# Editing a minibinder against an Acidaminobacter hydrolase

The target is a HAD-IA family hydrolase from Acidaminobacter.

Target sequence: MINTLIFDFDGTIIDTNLIIAKGLNLFSKAYRGSRLSQHELEQLTGKPLHDQMAALNPERADEMTARFRKWYAQRHDALTKAFQGMDELFDDLRQCSFKMAIVTNNSREGVQMGLKHLGMHHLFQTVITCDDVKEKKPSPEGVHLALKRMNVRPEEALFIGDSSGDLIASRRAGVANVLVGWTSVRRETLMAHQPDFVIEHPLELLQVVSLAEEQIA

Starting binder sequence: MKLSNFSSEDLKRLLMLTSIALKRLDQLIKDSGSSISSETTKEMIRLKEKLIKIIDELSNSSSSISPEKIKEIEKVIKEANKLFFEESRKLFKQ

Computed backbone of the complex, before any changes:
């Protein structure tokens, strides 16, 4: 019986697309002299922050990274929100006896900022960040650590995520995975990793829990 | 699922999943008004009645329910969730 749900955070629970797009354009104007084209924005999306800053101005990337983090923290609560339907999902899930965890490539500070903003910091038994592991996703290390801390077997868990790293890490850990349909990554790229389930709305997760106990598609 | 893998926590989770399935069907009936066919509405009401009965049975259970009964309950939850998501996806496309 599935009794454990492991989530990615950014791009899965919290929508950071608006703040990232605004920040990249602001810094592109400030350090490069022009806004990003849609093509340029798509090429930068998902890259580590320092790489994004270096693409805009390699000589000032360290300074820009520090300034972006400060700007981001000041704007975070105004420009981020849970994905539509996520509050309803977690209201239902908190009434269930699911063990819940986060496994994220983000820093502890970053994920805690988001959890505080969403009022969700009490929902998760464990939060595994890049600070807790030697290797980030797509390494399975973070998923293994979450399972160990919760005393859970891989076959009792689902991993819910939005990226190739999520699908690879969960599969390497022997955990069935759920791809969210609101991902910012091209669907074709993600389908190549053969996700076990795909949901188009957060509330569909409860149906997937029932299906995962019978078969993995 | 084997009996050795079925705990009192599993029964509590089953009760909560049943309660949530009922809650979601009630919300869908309330929110959809006349946009759902009379045949679909009849099926929702049938599943609601089954879920209410299951909640009563699980709430009054002392500690033991047969594996056959558990499979029957899971089937009803699955039917209710499937119907909910099929009808909800129609609303989300709007």
């Amino acid at each position: 019986m599935i009794n454990t749900l492991i989530f990615d955070f950014d791009g899965t629970i919290i929508d950071t697309n608006l703040i990232i797009a605004k920040g990249l354009n602001l810094f592109s104007k400030a350090y490069r002299g022009s806004r990003l084209s849609q093509h340029e924005l798509e090429q930068l999306t998902g890259k580590p922050l320092h790489d994004q800053m270096a693409a805009l101005n390699p000589e000032r990337a360290d300074e820009m990274t520090a300034r972006f983090r400060k700007w981001y923290a000041q704007r975070h609560d105004a420009l981020t929100k849970a994905f539509q339907g996520m509050d309803e999902l977690f209201d239902d899930l908190r009434q269930c006896s699911f063990k819940m965890a986060i496994v994220t490539n983000n820093s502890r500070e970053g994920v805690q900022m988001g959890l505080k903003h969403l009022g969700m910091h009490h929902l998760f038994q464990t939060v595994i960040t890049c600070d807790d592991v030697k290797e980030k996703k797509p390494s399975p290390e973070g998923v293994h650590l979450a399972l160990k801390r919760m005393n859970v077997r891989p076959e009792e868990a689902l991993f819910i995520g939005d990226s190739s790293g999520d699908l690879i890490a969960s599969r390497r850990a022997g955990v069935a995975n759920v791809l969210v349909g609101w991902t910012s990554v091209r669907r074709e790229t993600l389908m190549a990793h053969q996700p076990d389930f795909v949901i188009e709305h957060p509330l569909e997760l409860l149906q997937v829990v029932s299906l995962a106990e019978e078969q993995i598609a | 699922m084997k009996l050795s893998n079925f705990s009192s926590e599993d029964l509590k989770r089953l009760l909560m999943l049943t309660s949530i399935a009922l809650k979601r069907l009630d919300q869908l009936i309330k929110d959809s008004g006349s946009s759902i066919s009379s045949e679909t509405t009849k099926e929702m009401i049938r599943l609601k009645e089954k879920l209410i009965k299951i909640i009563d049975e699980l709430s009054n259970s002392s500690s033991s329910i047969s594996p056959e009964k558990i499979k029957e309950i899971e089937k009803v939850i699955k039917e209710a969730n499937k119907l909910f998501f099929e009808e909800s996806r129609k609303l989300f496309k709007q």

All structures and binding effects here are computed predictions, not experimental measurements.

## Phe85His + Arg89Lys + Phe92Asp

Q: Does Phe85His + Arg89Lys + Phe92Asp strengthen the binder's hold on the target?

A: No, predicted binding gets weaker. Two aromatic side chains on the binder's third helix turn polar, and an arginine shortens to lysine. Neither design can be placed reliably on the target, so contacts offer no explanation. The starting design remains the current lead.

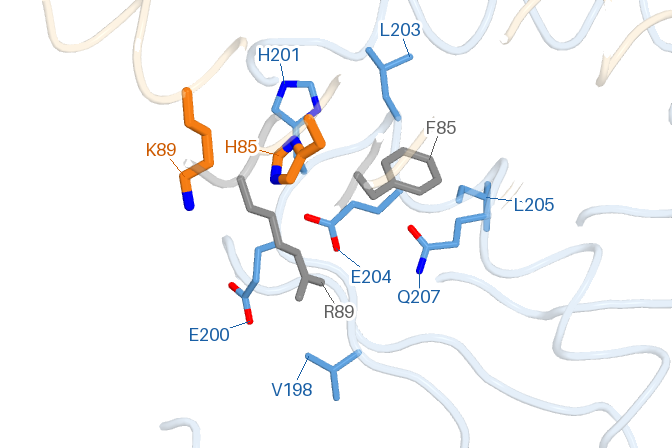
Phe85His and Arg89Lys near target His201, Leu203 and Glu204, with old side chains gray, new ones orange and target residues blue. Throughout, dashed lines are the polar contacts of just the one model drawn; the description keeps to bonds found in a majority of the models.

## Met1Ser + Phe92Arg

Q: Hypothetically, would Met1Ser + Phe92Arg make binding worse or better?

A: Better, the prediction says. The binder now has a credible placement, with its Arg92 against target His201, while its Ser1 makes no lasting contact. Arginine may suit that polar spot better than phenylalanine, though neither edit is tested alone. Both carry forward.

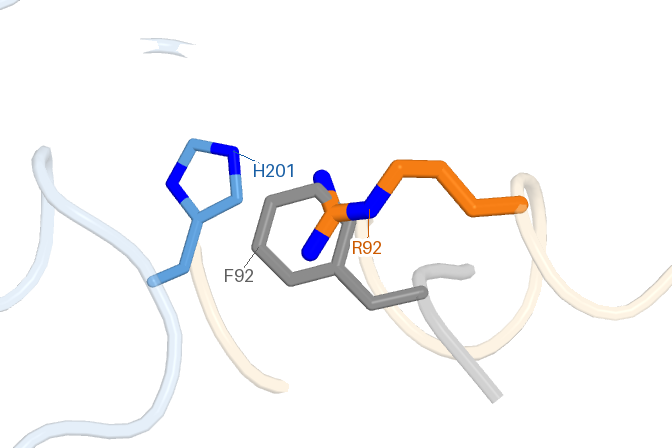
Phe92Arg beside target His201.

## Asp10Glu

Q: Can you assess whether Asp10Glu makes a better or a worse binder?

A: A worse binder, as modelled. Asp10, on the binder's first helix, rests against target Met1. Glutamate keeps the charge but adds a carbon, and the binder's placement becomes uncertain, suggesting that the extra length fits poorly. Asp10 stays.

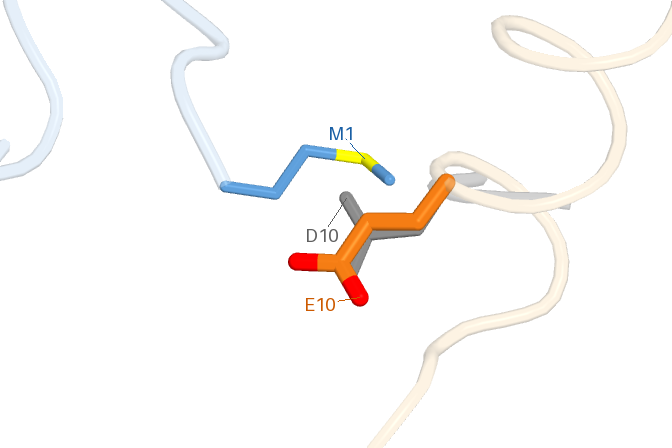
Asp10Glu beside target Met1.

## Phe6Trp + Asp10Leu

Q: Would Phe6Trp + Asp10Leu likely compromise the binder's hold?

A: Yes, the predicted hold loosens. Binder Phe6, in a loop, and Asp10 both lean on target Met1, and the candidate has no dependable placement. Larger hydrophobic side chains might crowd this spot, but either edit could be responsible. Both are dropped.

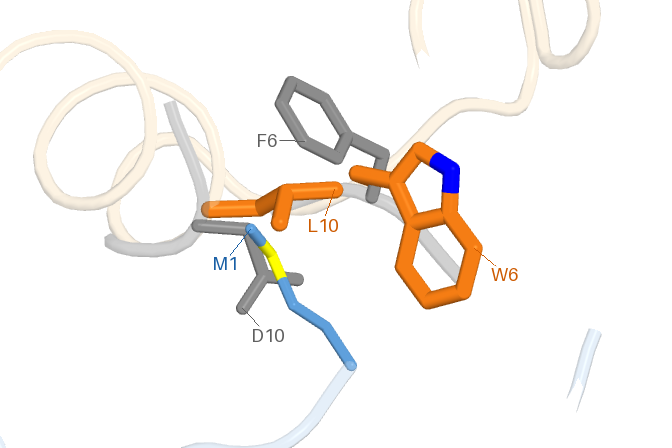
Phe6Trp and Asp10Leu near target Met1, overlaid on the earlier design's pose.

## Met16Leu + Arg92Glu

Q: Suppose we introduce Met16Leu + Arg92Glu. What happens to binding?

A: Predicted binding decreases sharply. In the current lead, first-helix Met16 touches target Gln95 and Cys96, and binder Arg92 meets target His201. With a branched side chain at 16 and the charge reversed at 92, no convincing complex emerges. The effects cannot be separated, and neither edit is kept.

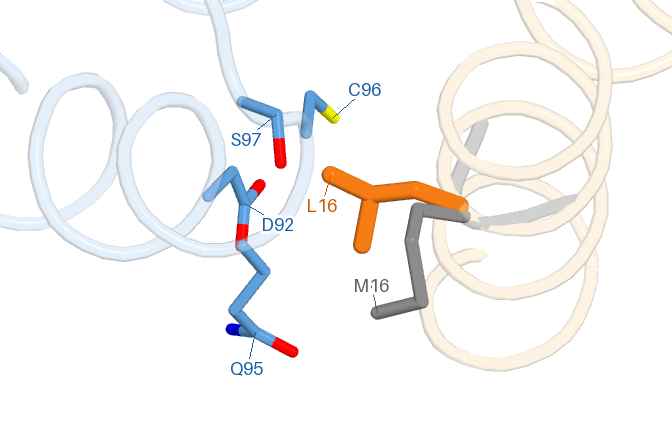
Met16Leu near target Gln95 and Cys96, overlaid on the earlier design's pose.

## Met16Ala

Q: Does Met16Ala strengthen the binder's grip?

A: Yes, it strengthens predicted binding. Alanine keeps the contact with target Cys96 and gives up Gln95, while binder Asn81 loses touch with target Gln207. Lost contacts do not explain a gain, but a small, helix-friendly residue may sit more comfortably here. This becomes the current lead.

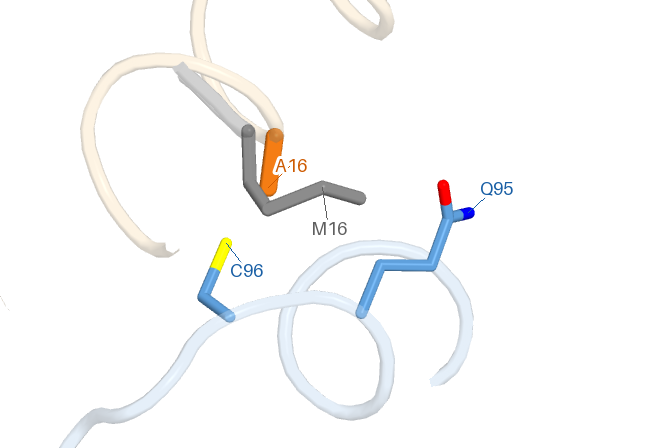
Met16Ala beside target Gln95 and Cys96.

## Ser1Val

Q: Would Ser1Val, hypothetically, make binding worse or better?

A: Neither, by this prediction. Binder Ser1 only grazes target Glu213, and valine finds no consistent partner. Contacts appear elsewhere, including a salt bridge from binder Arg92 to target Glu204, without a clear benefit. Ser1 stays.

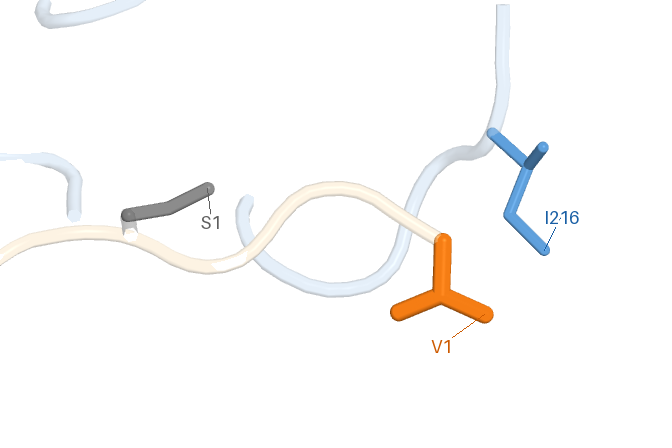
Ser1Val with target Ile216, the old binder overlaid on the new pose.

## Glu74Leu

Q: Could you judge whether Glu74Leu yields a better or a worse binder?

A: Neither; predicted binding stays comparable. Glu74, on the binder's third helix, sits near another negative charge, target Glu213. Leucine replaces that pairing with a packing contact, so perhaps the repulsion costs little. The current lead keeps Glu74.

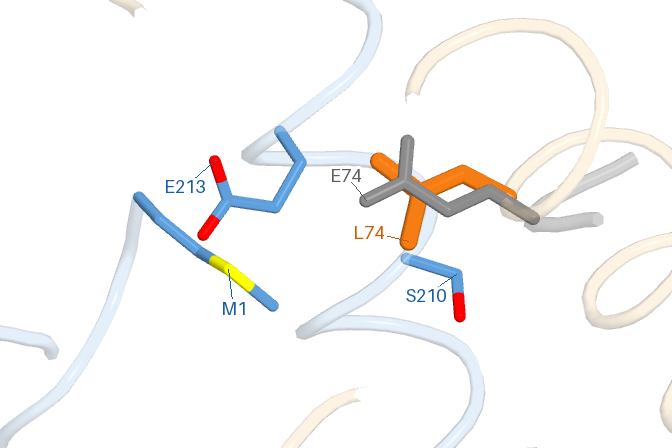
Glu74Leu near target Met1, Ser210 and Glu213.

## Arg13Asn

Q: Is Arg13Asn likely to compromise the hold on the target?

A: Yes, a weaker hold is expected. Arg13 reaches from the binder's first helix to target Asn3 and Phe98. Asparagine instead touches target Ser97 and hydrogen-bonds to its backbone, and binder Leu17 gains target Leu206. These gains apparently cannot replace arginine's reach, and Arg13 stays.

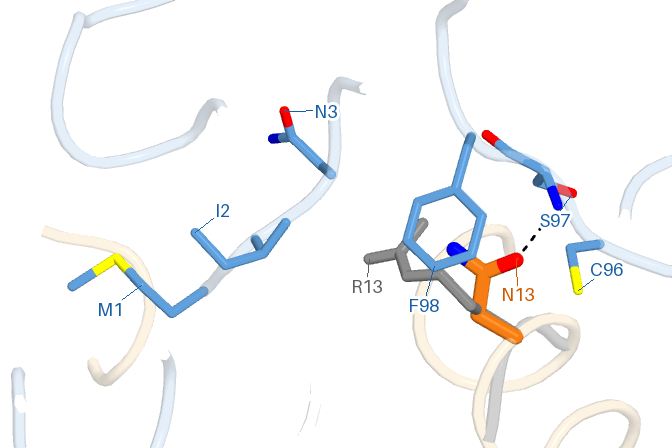
Arg13Asn near target Asn3, Ser97 and Phe98.

## Lys78Gln

Q: Say we introduce Lys78Gln. What happens to binding?

A: Computed binding increases. On the binder's third helix, Lys78 lies against target Leu211. Glutamine keeps that contact and adds packing and a backbone hydrogen bond with target Gln207, while binder Leu17 meets target Val209. This may seat the binder better, even though its Glu74 now approaches the like-charged target Glu214. The edit carries forward.

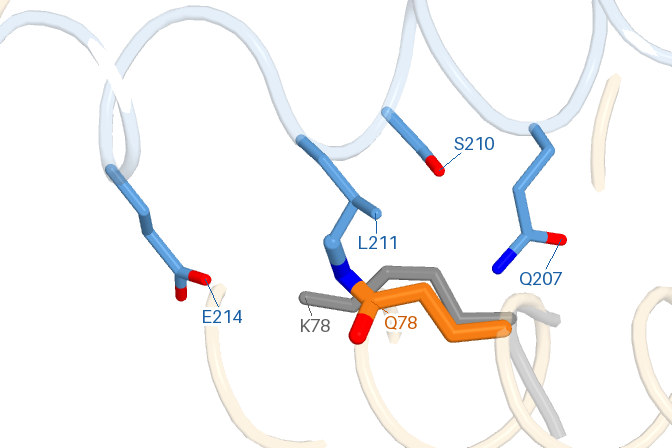
Lys78Gln near target Gln207, Ser210, Leu211 and Glu214.

## Leu3His + Arg24Ala

Q: Does Leu3His + Arg24Ala strengthen binding?

A: No, predicted binding gets much weaker. Binder Leu3 has no regular target partner, but first-helix Arg24 forms a salt bridge with target Asp92 and lies against Leu203. Alanine lacks both the charge and the reach, a plausible reason the placement becomes unreliable, though Leu3His may contribute. Neither edit is kept.

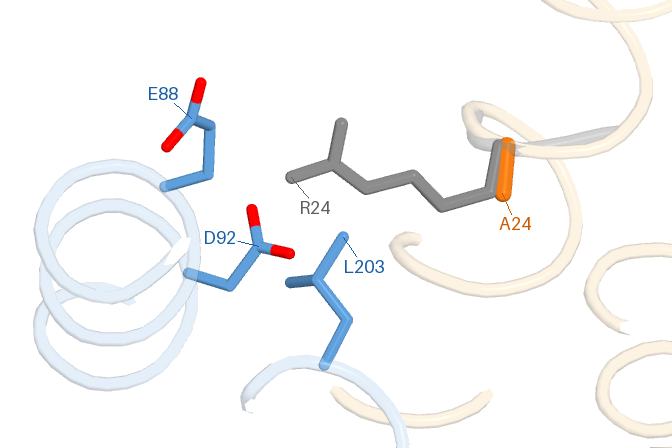
Arg24Ala near target Glu88, Asp92 and Leu203, overlaid on the earlier design's pose.

## Leu3Lys + Leu17Phe

Q: In principle, would Leu3Lys + Leu17Phe make binding worse or better?

A: Worse, as modelled. The binder's loop position 3 still has no stable contact. At 17, phenylalanine keeps target Cys96 and Val209 and adds Phe98 and Leu206. Despite further gains nearby, binder Leu14 leaves target Met1, and binder Gln78 loses its hydrogen bond with target Gln207. The ring may shift the helices, but the lysine cannot be ruled out. Both edits are dropped.

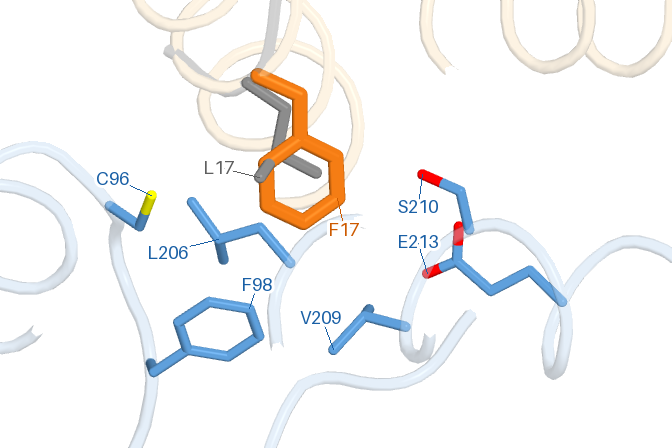
Leu17Phe among target Cys96, Phe98, Leu206 and Val209.

## Phe85Val

Q: Could you assess whether Phe85Val makes this a better or a worse binder?

A: A better binder, according to the prediction. Third-helix Phe85 touches target Leu203 and Glu204, whereas valine touches Glu204 and Gln207. Binder Ile20 gains target Leu206, and binder Gln78 and Asn81 hydrogen-bond to target Glu214 and Ser210, respectively. Some contacts go, including Gln78's bond with target Gln207, so the smaller side chain probably lets the helix resettle. This is the new current lead.

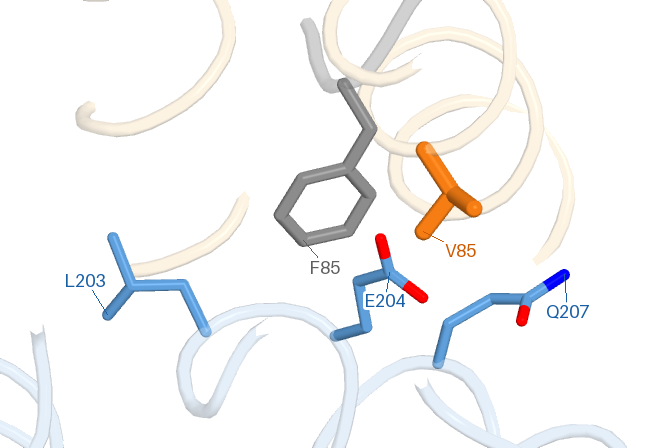
Phe85Val beside target Leu203, Glu204 and Gln207.

## Arg24Lys + Lys82Asn

Q: Would Arg24Lys + Lys82Asn likely compromise the hold?

A: Unlikely; the predicted hold stays about the same. Binder Lys24 keeps the salt bridge to target Asp92 and adds one to Glu88, but loses Leu203. At binder position 82, a glancing contact with target Gln207 becomes a hydrogen bond. The trades may cancel, and the current lead stands.

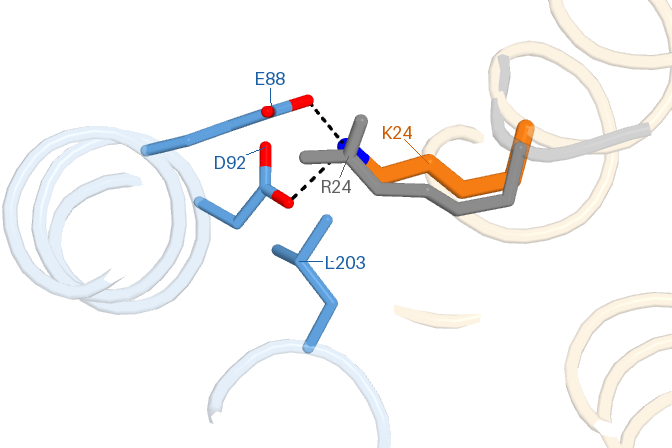
Arg24Lys near target Glu88, Asp92 and Leu203.

## Asn81Met + Lys82Arg + Phe84Tyr

Q: If we introduce Asn81Met + Lys82Arg + Phe84Tyr, what happens to binding?

A: Predicted binding increases. On the binder's third helix, Met81 gives up asparagine's hydrogen bond to target Ser210, keeps Gln207 and reaches the hydrophobic Leu206. Binder Arg82, like the lysine, only brushes target Gln207, and Tyr84 touches target Leu203 less than phenylalanine does. Binder Gln78 moves its hydrogen bonding from target Glu214 to Gln215 and the Ser210 backbone, and binder Asp10 leaves target Met1. The new hydrophobic packing may help, but no edit is isolated. All three carry forward.

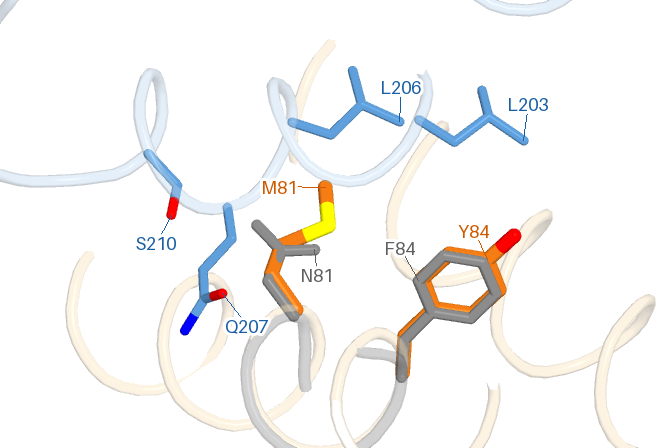
Asn81Met and Phe84Tyr near target Leu203, Leu206, Gln207 and Ser210.

## The resulting design

That last candidate is the best overall, with a confidently modelled interface and far better predicted binding than the start. It carries Met1Ser + Met16Ala + Lys78Gln + Asn81Met + Lys82Arg + Phe84Tyr + Phe85Val + Phe92Arg.

Final binder sequence: SKLSNFSSEDLKRLLALTSIALKRLDQLIKDSGSSISSETTKEMIRLKEKLIKIIDELSNSSSSISPEKIKEIEKVIQEAMRLYVEESRKLRKQ

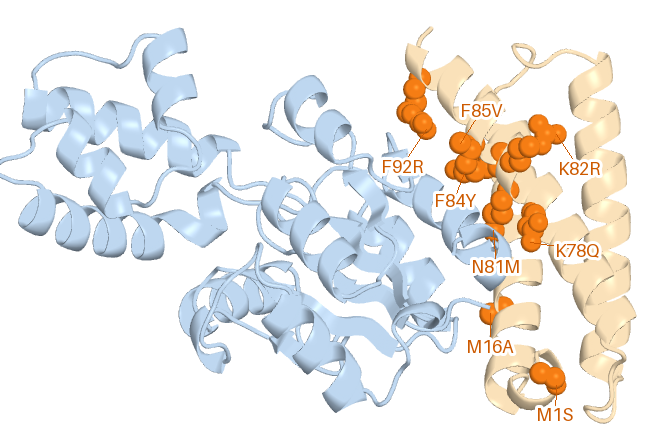
The final complex, with the target pale blue, the binder pale orange and side chains that differ from the start as orange spheres.

## What this target wants from a binder

The predictions favor two binder helices that bring positive charges to the target's acidic residues. First-helix Lys23 and Arg24 pair with target Asp92, and third-helix Arg89 and Arg92 pair with target Glu204. Lysine appears tolerable at 24, at least alongside Lys82Asn.

Hydrogen bonds extend the interface. Binder Glu9 meets target Ser97, and the long binder Arg13 reaches the backbone of target Ile2 and Ser97. At binder position 78, neutral glutamine is favored over lysine.

For packing, the predictions favor small to medium nonpolar side chains: binder Leu14 on target Met1, Ala16 and Leu17 on target Cys96, Ile20 and Met81 on target Leu206, and Val85 against target Glu204 and Gln207. Shrinking 16 or 85 helps predicted binding on its own.

They argue against shortening binder Arg13 to asparagine or lengthening Asp10 to glutamate. Less certainly, because these edits come in combinations, they disfavor acidic residues at 92, alanine at 24 and phenylalanine at 17, even though that ring touches more of the target.